Side-chain swaps in a nanobody against an ABM domain-containing protein

The target is an ABM domain-containing protein from Pseudomonadota.

Target sequence: MKPVVRVSILRCAPEHFAELRQMAAEADSVLRPGIEAMDGLLSFYFGADEATSSLTNVSLWTSLEAAKQLDTFQPMLDLGKPFIAKGATFERPIMNYATLWQLKGSASFDEAAS

Starting nanobody, numbered sequentially rather than by an antibody scheme: EVQLVESGGGLVQPGGSLTLSCAASGFTFSDYLMAWYRQAPGKKRELVAGIDDDGDTFYMDSVKGRFTISRDNAKNSVYLQMNSLRAEDTAVYYCAAILRLSGGRRKYWGQGTLVTVSS

All structures and binding outcomes here are computer predictions, not measurements.

Q: In step 1, where does the nanobody variant F58→W + Y59→L stand relative to the incumbent, the best design so far?

A: Far behind in predicted binding, so the starting design stays. In the binder's CDR2 loop, F58 rests against target P33, G34, A37, F73 and P75, while Y59 makes a backbone hydrogen bond with target Q74. The variant cannot be placed reliably on the target. Tryptophan may be too bulky here, though either swap could be responsible.

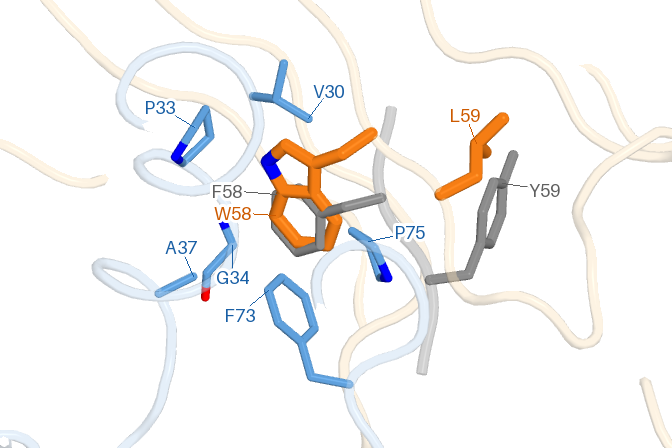
F58→W + Y59→L near target P33, F73 and P75, with old side chains gray, new ones orange and target residues blue. Each close-up shows one of several predicted models, with close polar atoms joined by dashes; the description keeps to bonds found in a majority of the models.

Q: Judge step 2, F58→Y + K107→Y: does binding drop?

A: Yes, predicted binding drops steeply, and no dependable complex emerges. K107 in the binder's CDR3 loop forms a salt bridge with target D39, which neutral tyrosine cannot keep. The other swap adds a hydroxyl to a ring in largely nonpolar surroundings.

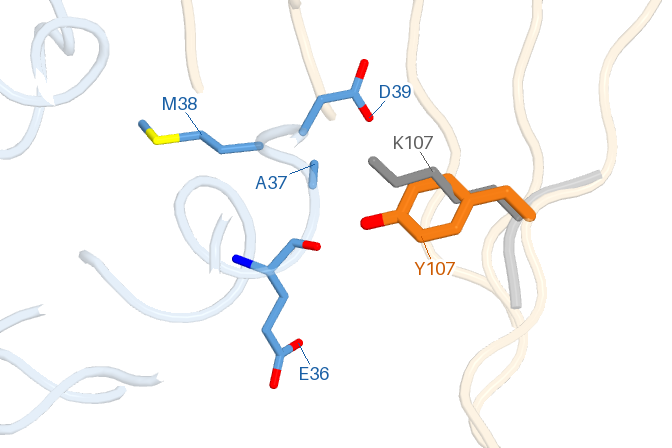
K107→Y overlaid on the incumbent's pose, near target A37 and D39.

Q: How is binding affected by L33→F + Y59→V in step 3?

A: Very negatively, by prediction. L33 in the binder's CDR1 loop touches target P33, where a larger ring may not fit. Valine could in principle keep the backbone bond of binder position 59, but the variant's placement is too uncertain to tell.

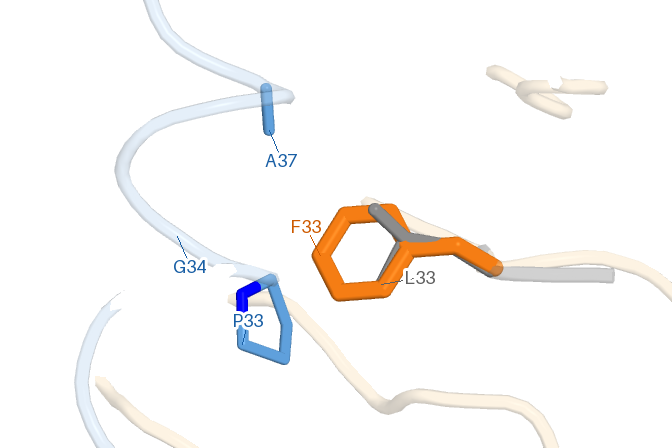
L33→F overlaid on the incumbent's pose, near target P33, G34 and A37.

Q: For step 4, D52→I + F58→Q, in which direction does binding move, if at all?

A: Sharply downward in the model, with no trustworthy bound arrangement. In the incumbent, binder D52 and F58 both lean on target P33. Flexible, polar glutamine is probably a poor substitute for a flat ring lying against prolines and a phenylalanine.

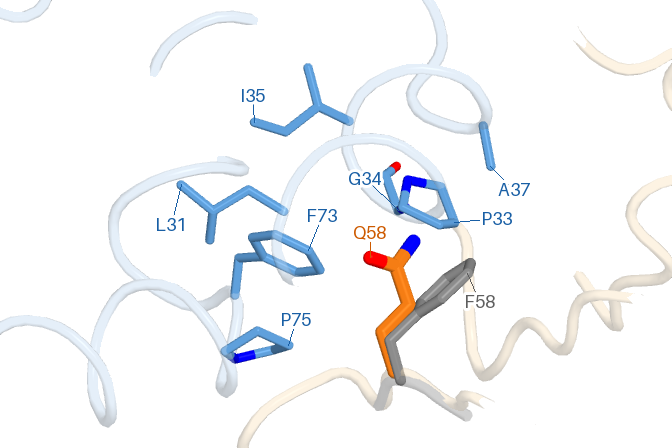
F58→Q overlaid on the incumbent's pose, near target P33, G34, F73 and P75.

Q: Is the step 5 variant, Y59→S + K107→N, worth synthesizing for tighter binding?

A: No, it is predicted to bind far worse, and its position on the target is unresolved. Asparagine is shorter than the binder's K107 and has no charge to offer target D39. Serine removes the ring at binder position 59, with an effect that cannot be separated out.

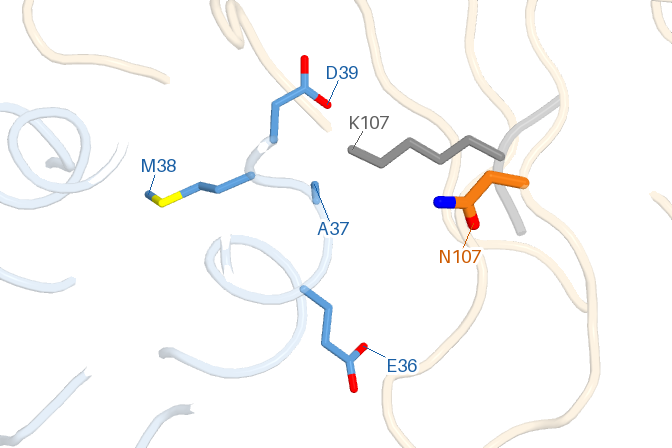
K107→N beside target E36, A37, M38 and D39.

Q: Where does step 6, L33→R + D52→N, stand relative to the incumbent?

A: Far behind in computed binding, with no clear docking position. Both original binder residues touch target P33. Proline's ring offers a nonpolar surface, which plausibly suits leucine better than a long, charged arginine.

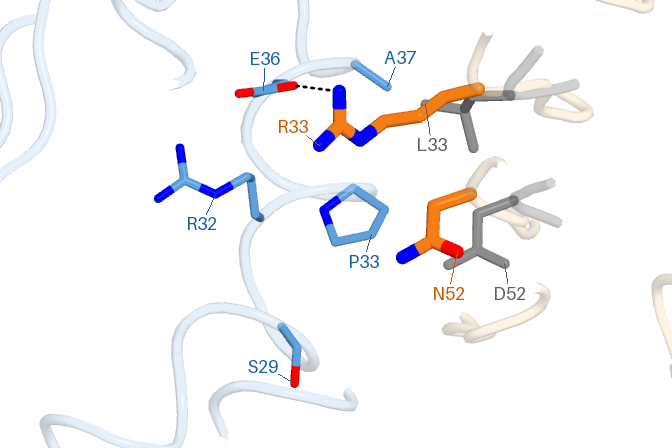
L33→R + D52→N near target R32, P33 and E36.

Q: Judge step 7, Y59→L + R100→V: does binding drop?

A: Yes, it is predicted to fall a long way. Binder R100 forms a salt bridge with target E36, and valine has neither the reach nor the charge for it. That loss is a reasonable suspect, although position 59 also changes and the new contacts cannot be established.

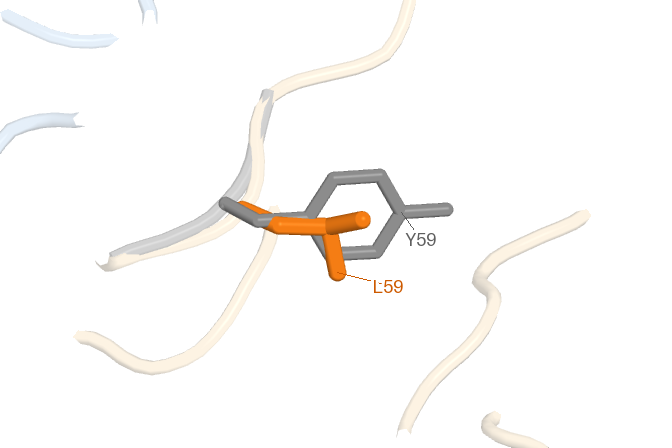
Y59→L overlaid on the incumbent's pose, with no target residue close enough to draw.

Q: How is binding affected by F58→N + R105→Y in step 8?

A: The predicted effect is strongly negative, leaving no credible complex. Binder R105 lies against target E36 and pairs with its charge. Tyrosine gives up that charge while asparagine gives up the broad ring of binder F58, so two parts of the interface probably suffer at once.

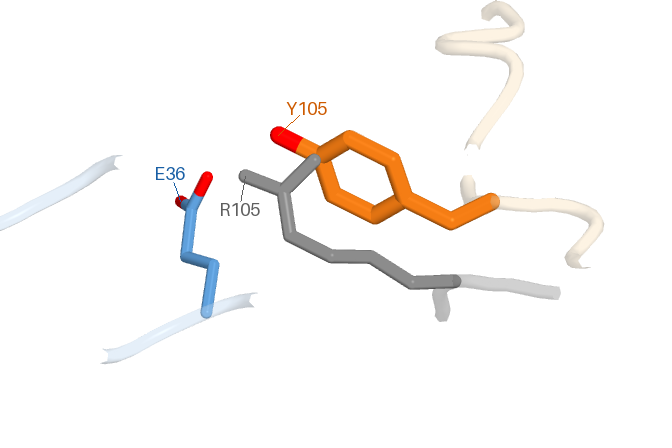
R105→Y overlaid on the incumbent's pose, beside target E36.

Q: For step 9, Y59→F + K107→D, what is the direction of any change in binding?

A: Steeply downward, as computed, and the variant finds no settled placement. Phenylalanine only removes a hydroxyl from a binder residue that bonds through its backbone. The likelier cause is aspartate, which would face target D39 with a like charge where lysine attracts it.

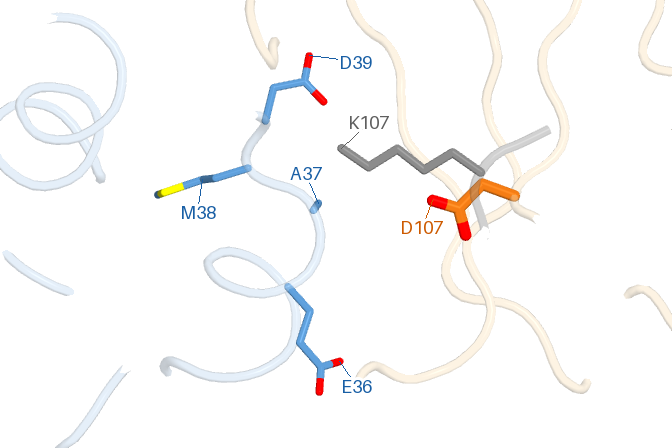
K107→D overlaid on the incumbent's pose, near target A37 and D39.

Q: Is the step 10 variant, Y59→N + G104→K, worth making for tighter binding?

A: Yes, likely so: predicted binding improves, and both swaps enter the incumbent. Binder N59 keeps the backbone bond with target Q74, while binder position 104 has no lasting target contact as glycine or lysine. Elsewhere, binder I98 now nestles against target A37, binder F58 and K107 stop doing so, and binder K64 comes near the like charge of target K81. These mixed shifts do not clearly explain the gain, and neither swap can be credited alone.

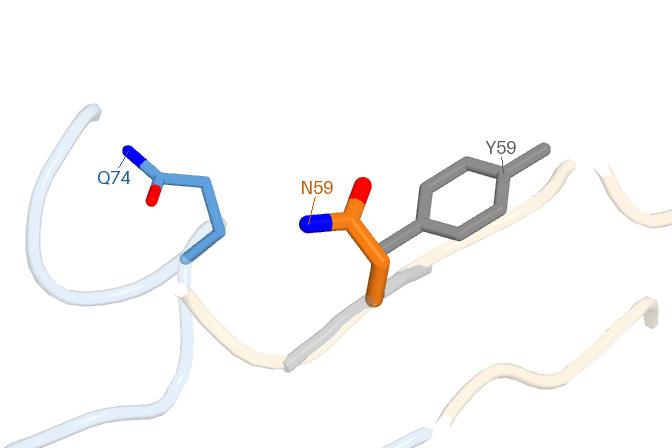
Y59→N beside target Q74.

Q: Where does step 11, L33→A + F58→W, stand against the new incumbent?

A: Far behind in predicted binding, without a reliable fit. Alanine shortens the binder side chain that reaches target P33, and tryptophan enlarges the ring lying against target P33, G34, F73 and P75. Trimming one evidently does not make up for enlarging the other.

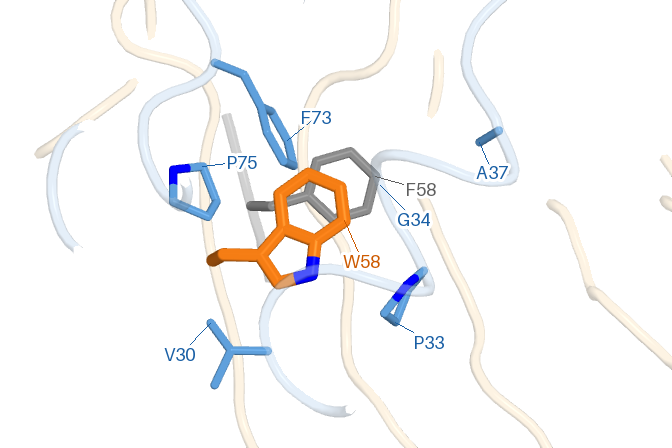
F58→W among target V30, P33, G34, A37, F73 and P75.

Q: Judge step 12, F58→L + R105→L: does binding drop?

A: Yes, modelled binding drops heavily, and the complex becomes uncertain. In the incumbent, binder R105 touches target E36 and donates a hydrogen bond to its backbone, which a leucine side chain cannot do. At binder position 58, leucine stays nonpolar but lacks the flat aromatic face, so shape may matter as well.

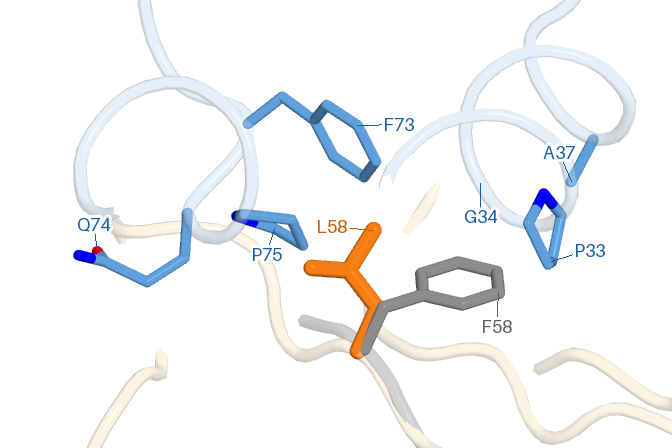
F58→L overlaid on the incumbent's pose, near target P33, G34, F73 and P75.

Q: How is binding affected by L99→R + K107→R in step 13?

A: Positively, by prediction, and both swaps are carried forward. Binder R107 keeps the lysine's salt bridge with target D39 and its hydrogen bond to the backbone of target A37. Binder position 99 makes no persistent contact before or after. Meanwhile, binder R105 loses its packing against target E36 and gains its own salt bridge with D39. Two arginines around one carboxylate may account for the gain, but which swap brings this about is unknown.

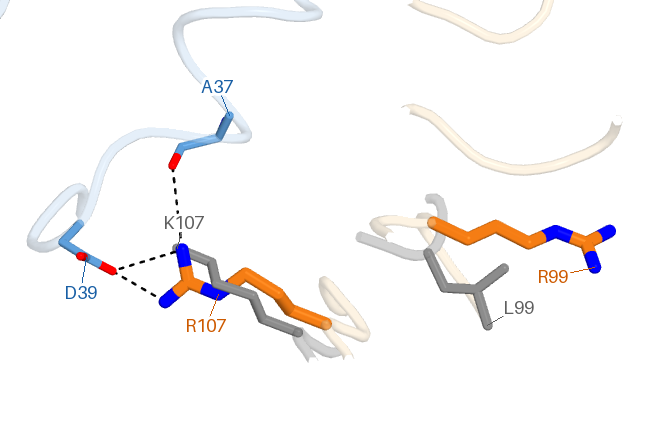
L99→R + K107→R with target A37 and D39.

Q: For step 14, F58→N + R105→N, which way does binding go, if it changes?

A: Far downward in the prediction, with no well-defined complex. Binder R105 by now bonds to the backbones of target E36 and M38 as well as pairing with D39, and short, neutral asparagine is unlikely to do all this. The other asparagine strips away the nonpolar ring of binder F58.

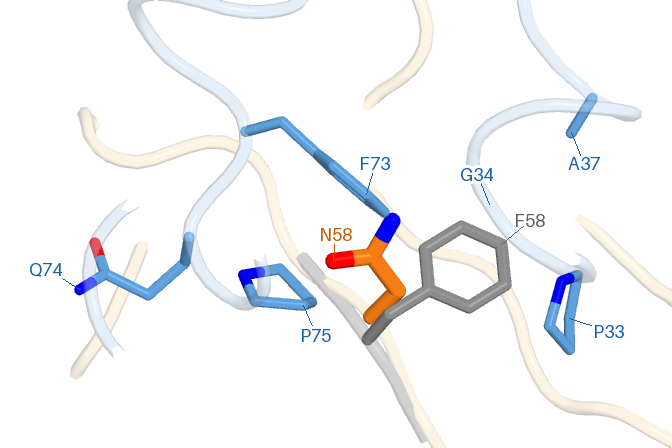
F58→N overlaid on the incumbent's pose, near target P33, G34, F73 and P75.

Q: Is the step 15 variant, R100→K + R105→K, worth synthesizing for tighter binding?

A: No, it is expected to bind worse. Binder K100 retains the salt bridge with target E36 but no longer packs against it, and sits near the positive target R32. Binder K105 keeps the bond to the E36 backbone while losing target M38 and D39, and binder R107 loses its bond to target A37. Net charge is unchanged, which suggests that arginine's reach and multiple hydrogen bond donors matter at one or both positions.

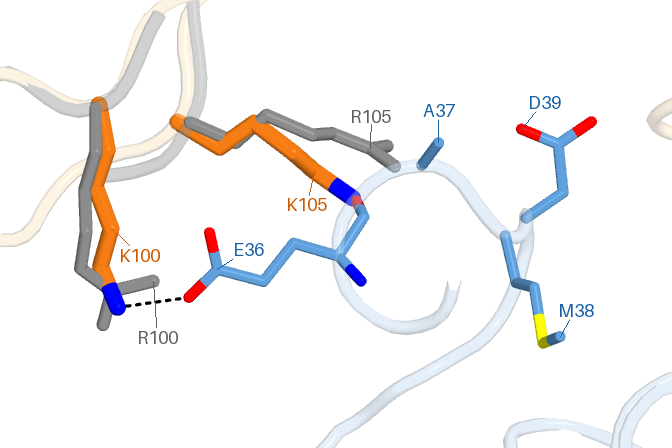
R100→K + R105→K near target E36, A37, M38 and D39.

Q: Where does step 16, I98→M + R105→L, stand relative to the incumbent?

A: Far behind in computed binding. Binder M98 touches target A37 as isoleucine does. Binder L105 rests against target E36, but the arginine's two hydrogen bonds and its bridge to target D39 are gone. Binder M60 also trades contact with target T72 for M38, and binder R100 stops packing against E36. The lost polar bonds are the most plausible cause.

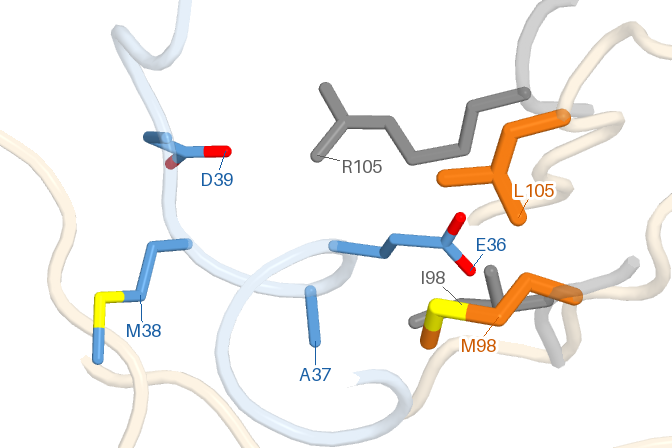
I98→M + R105→L near target E36, A37, M38 and D39.

Q: Judge step 17, R100→H + R105→T: does binding drop?

A: Yes, predicted binding drops sharply, and the variant cannot be positioned with confidence. The two binder arginines pair with target E36 and D39 respectively. Histidine is mostly uncharged at neutral pH and threonine is small and neutral, so both salt bridges are probably forfeited.

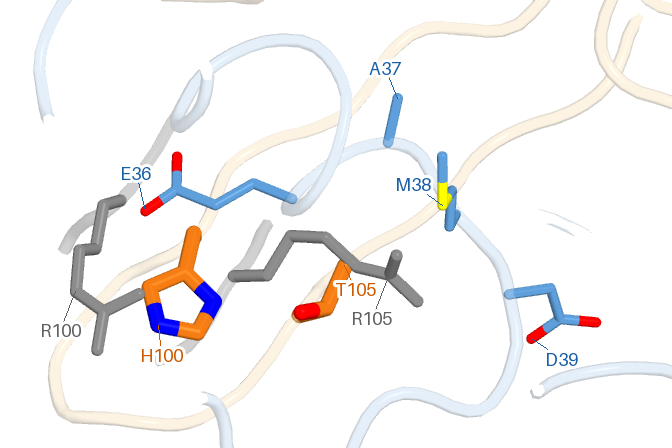
R100→H + R105→T near target E36, A37, M38 and D39.

Q: How is binding affected by L33→T + R100→L in step 18?

A: Very negatively in the model, which yields no dependable arrangement. Threonine offers target P33 less nonpolar surface than binder L33 does, and leucine cannot replace the charge pairing of binder R100 with target E36. Either loss could contribute.

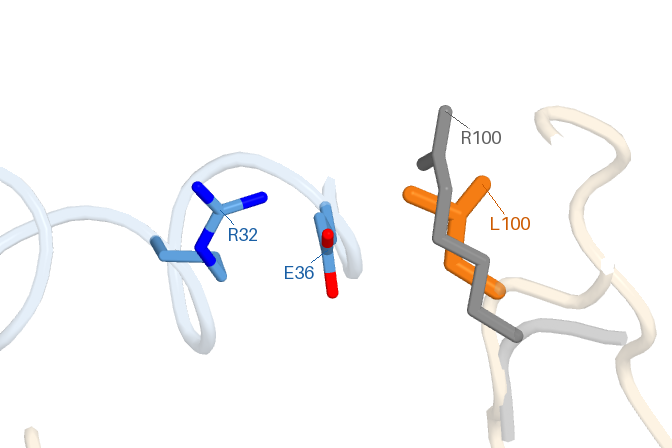
R100→L beside target R32 and E36.

Q: For step 19, S102→G + R106→I, what is the direction of any change in binding?

A: Upward: predicted binding improves, and both swaps join the incumbent. Neither of these binder CDR3 positions holds a consistent target contact before or after. The only new contact lies elsewhere, with binder K44 resting against target E65 as it does in the starting design. The swaps may alter the loop's preferred shape, but the contacts leave the gain largely unexplained.

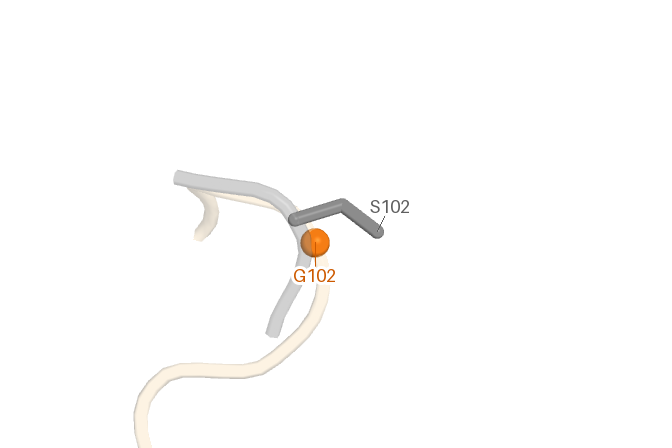
S102→G, with no target residue close enough to draw.

The best design overall is the step 19 variant, which carries Y59→N + L99→R + S102→G + G104→K + R106→I + K107→R and is predicted to bind far better than the start.

Final sequence: EVQLVESGGGLVQPGGSLTLSCAASGFTFSDYLMAWYRQAPGKKRELVAGIDDDGDTFNMDSVKGRFTISRDNAKNSVYLQMNSLRAEDTAVYYCAAIRRLGGKRIRYWGQGTLVTVSS

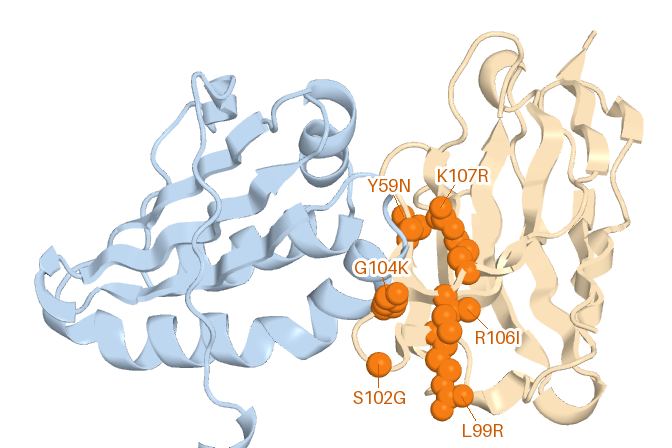
The whole final complex, with the target pale blue, the binder pale orange and side chains that differ from the start as orange spheres.

The predictions favor a binder that pairs nonpolar packing with well-placed arginines. For packing, they favor phenylalanine at binder position 58, against target P33, G34, A37, F73 and P75, and leucine at binder position 33, against target P33. For the target's acidic stretch, they favor binder R100 facing E36, and binder R105 and R107 facing D39, with R105 also bonding to the target backbone at E36 and M38.

Much of the remaining interface comes from the binder's framework, where no alternatives are tested. Binder Y37 and L47 join I98 of CDR3 around target A37, binder K44 pairs with target E65, and binder M60, D61 and K64 cover the target stretch from Q69 to L77. Binder position 59 bonds to target Q74 through its backbone and accepts asparagine. Every predicted gain includes a swap at a CDR3 position without a lasting contact (99, 102, 104 or 106), so these look like useful places to explore.

The predictions disfavor replacing binder F58 or L33, removing the positive charge at binder positions 100, 105 or 107, and shortening R100 and R105 together to lysine. Because the swaps all come in pairs, these preferences are inferred from patterns across variants rather than established for any single swap.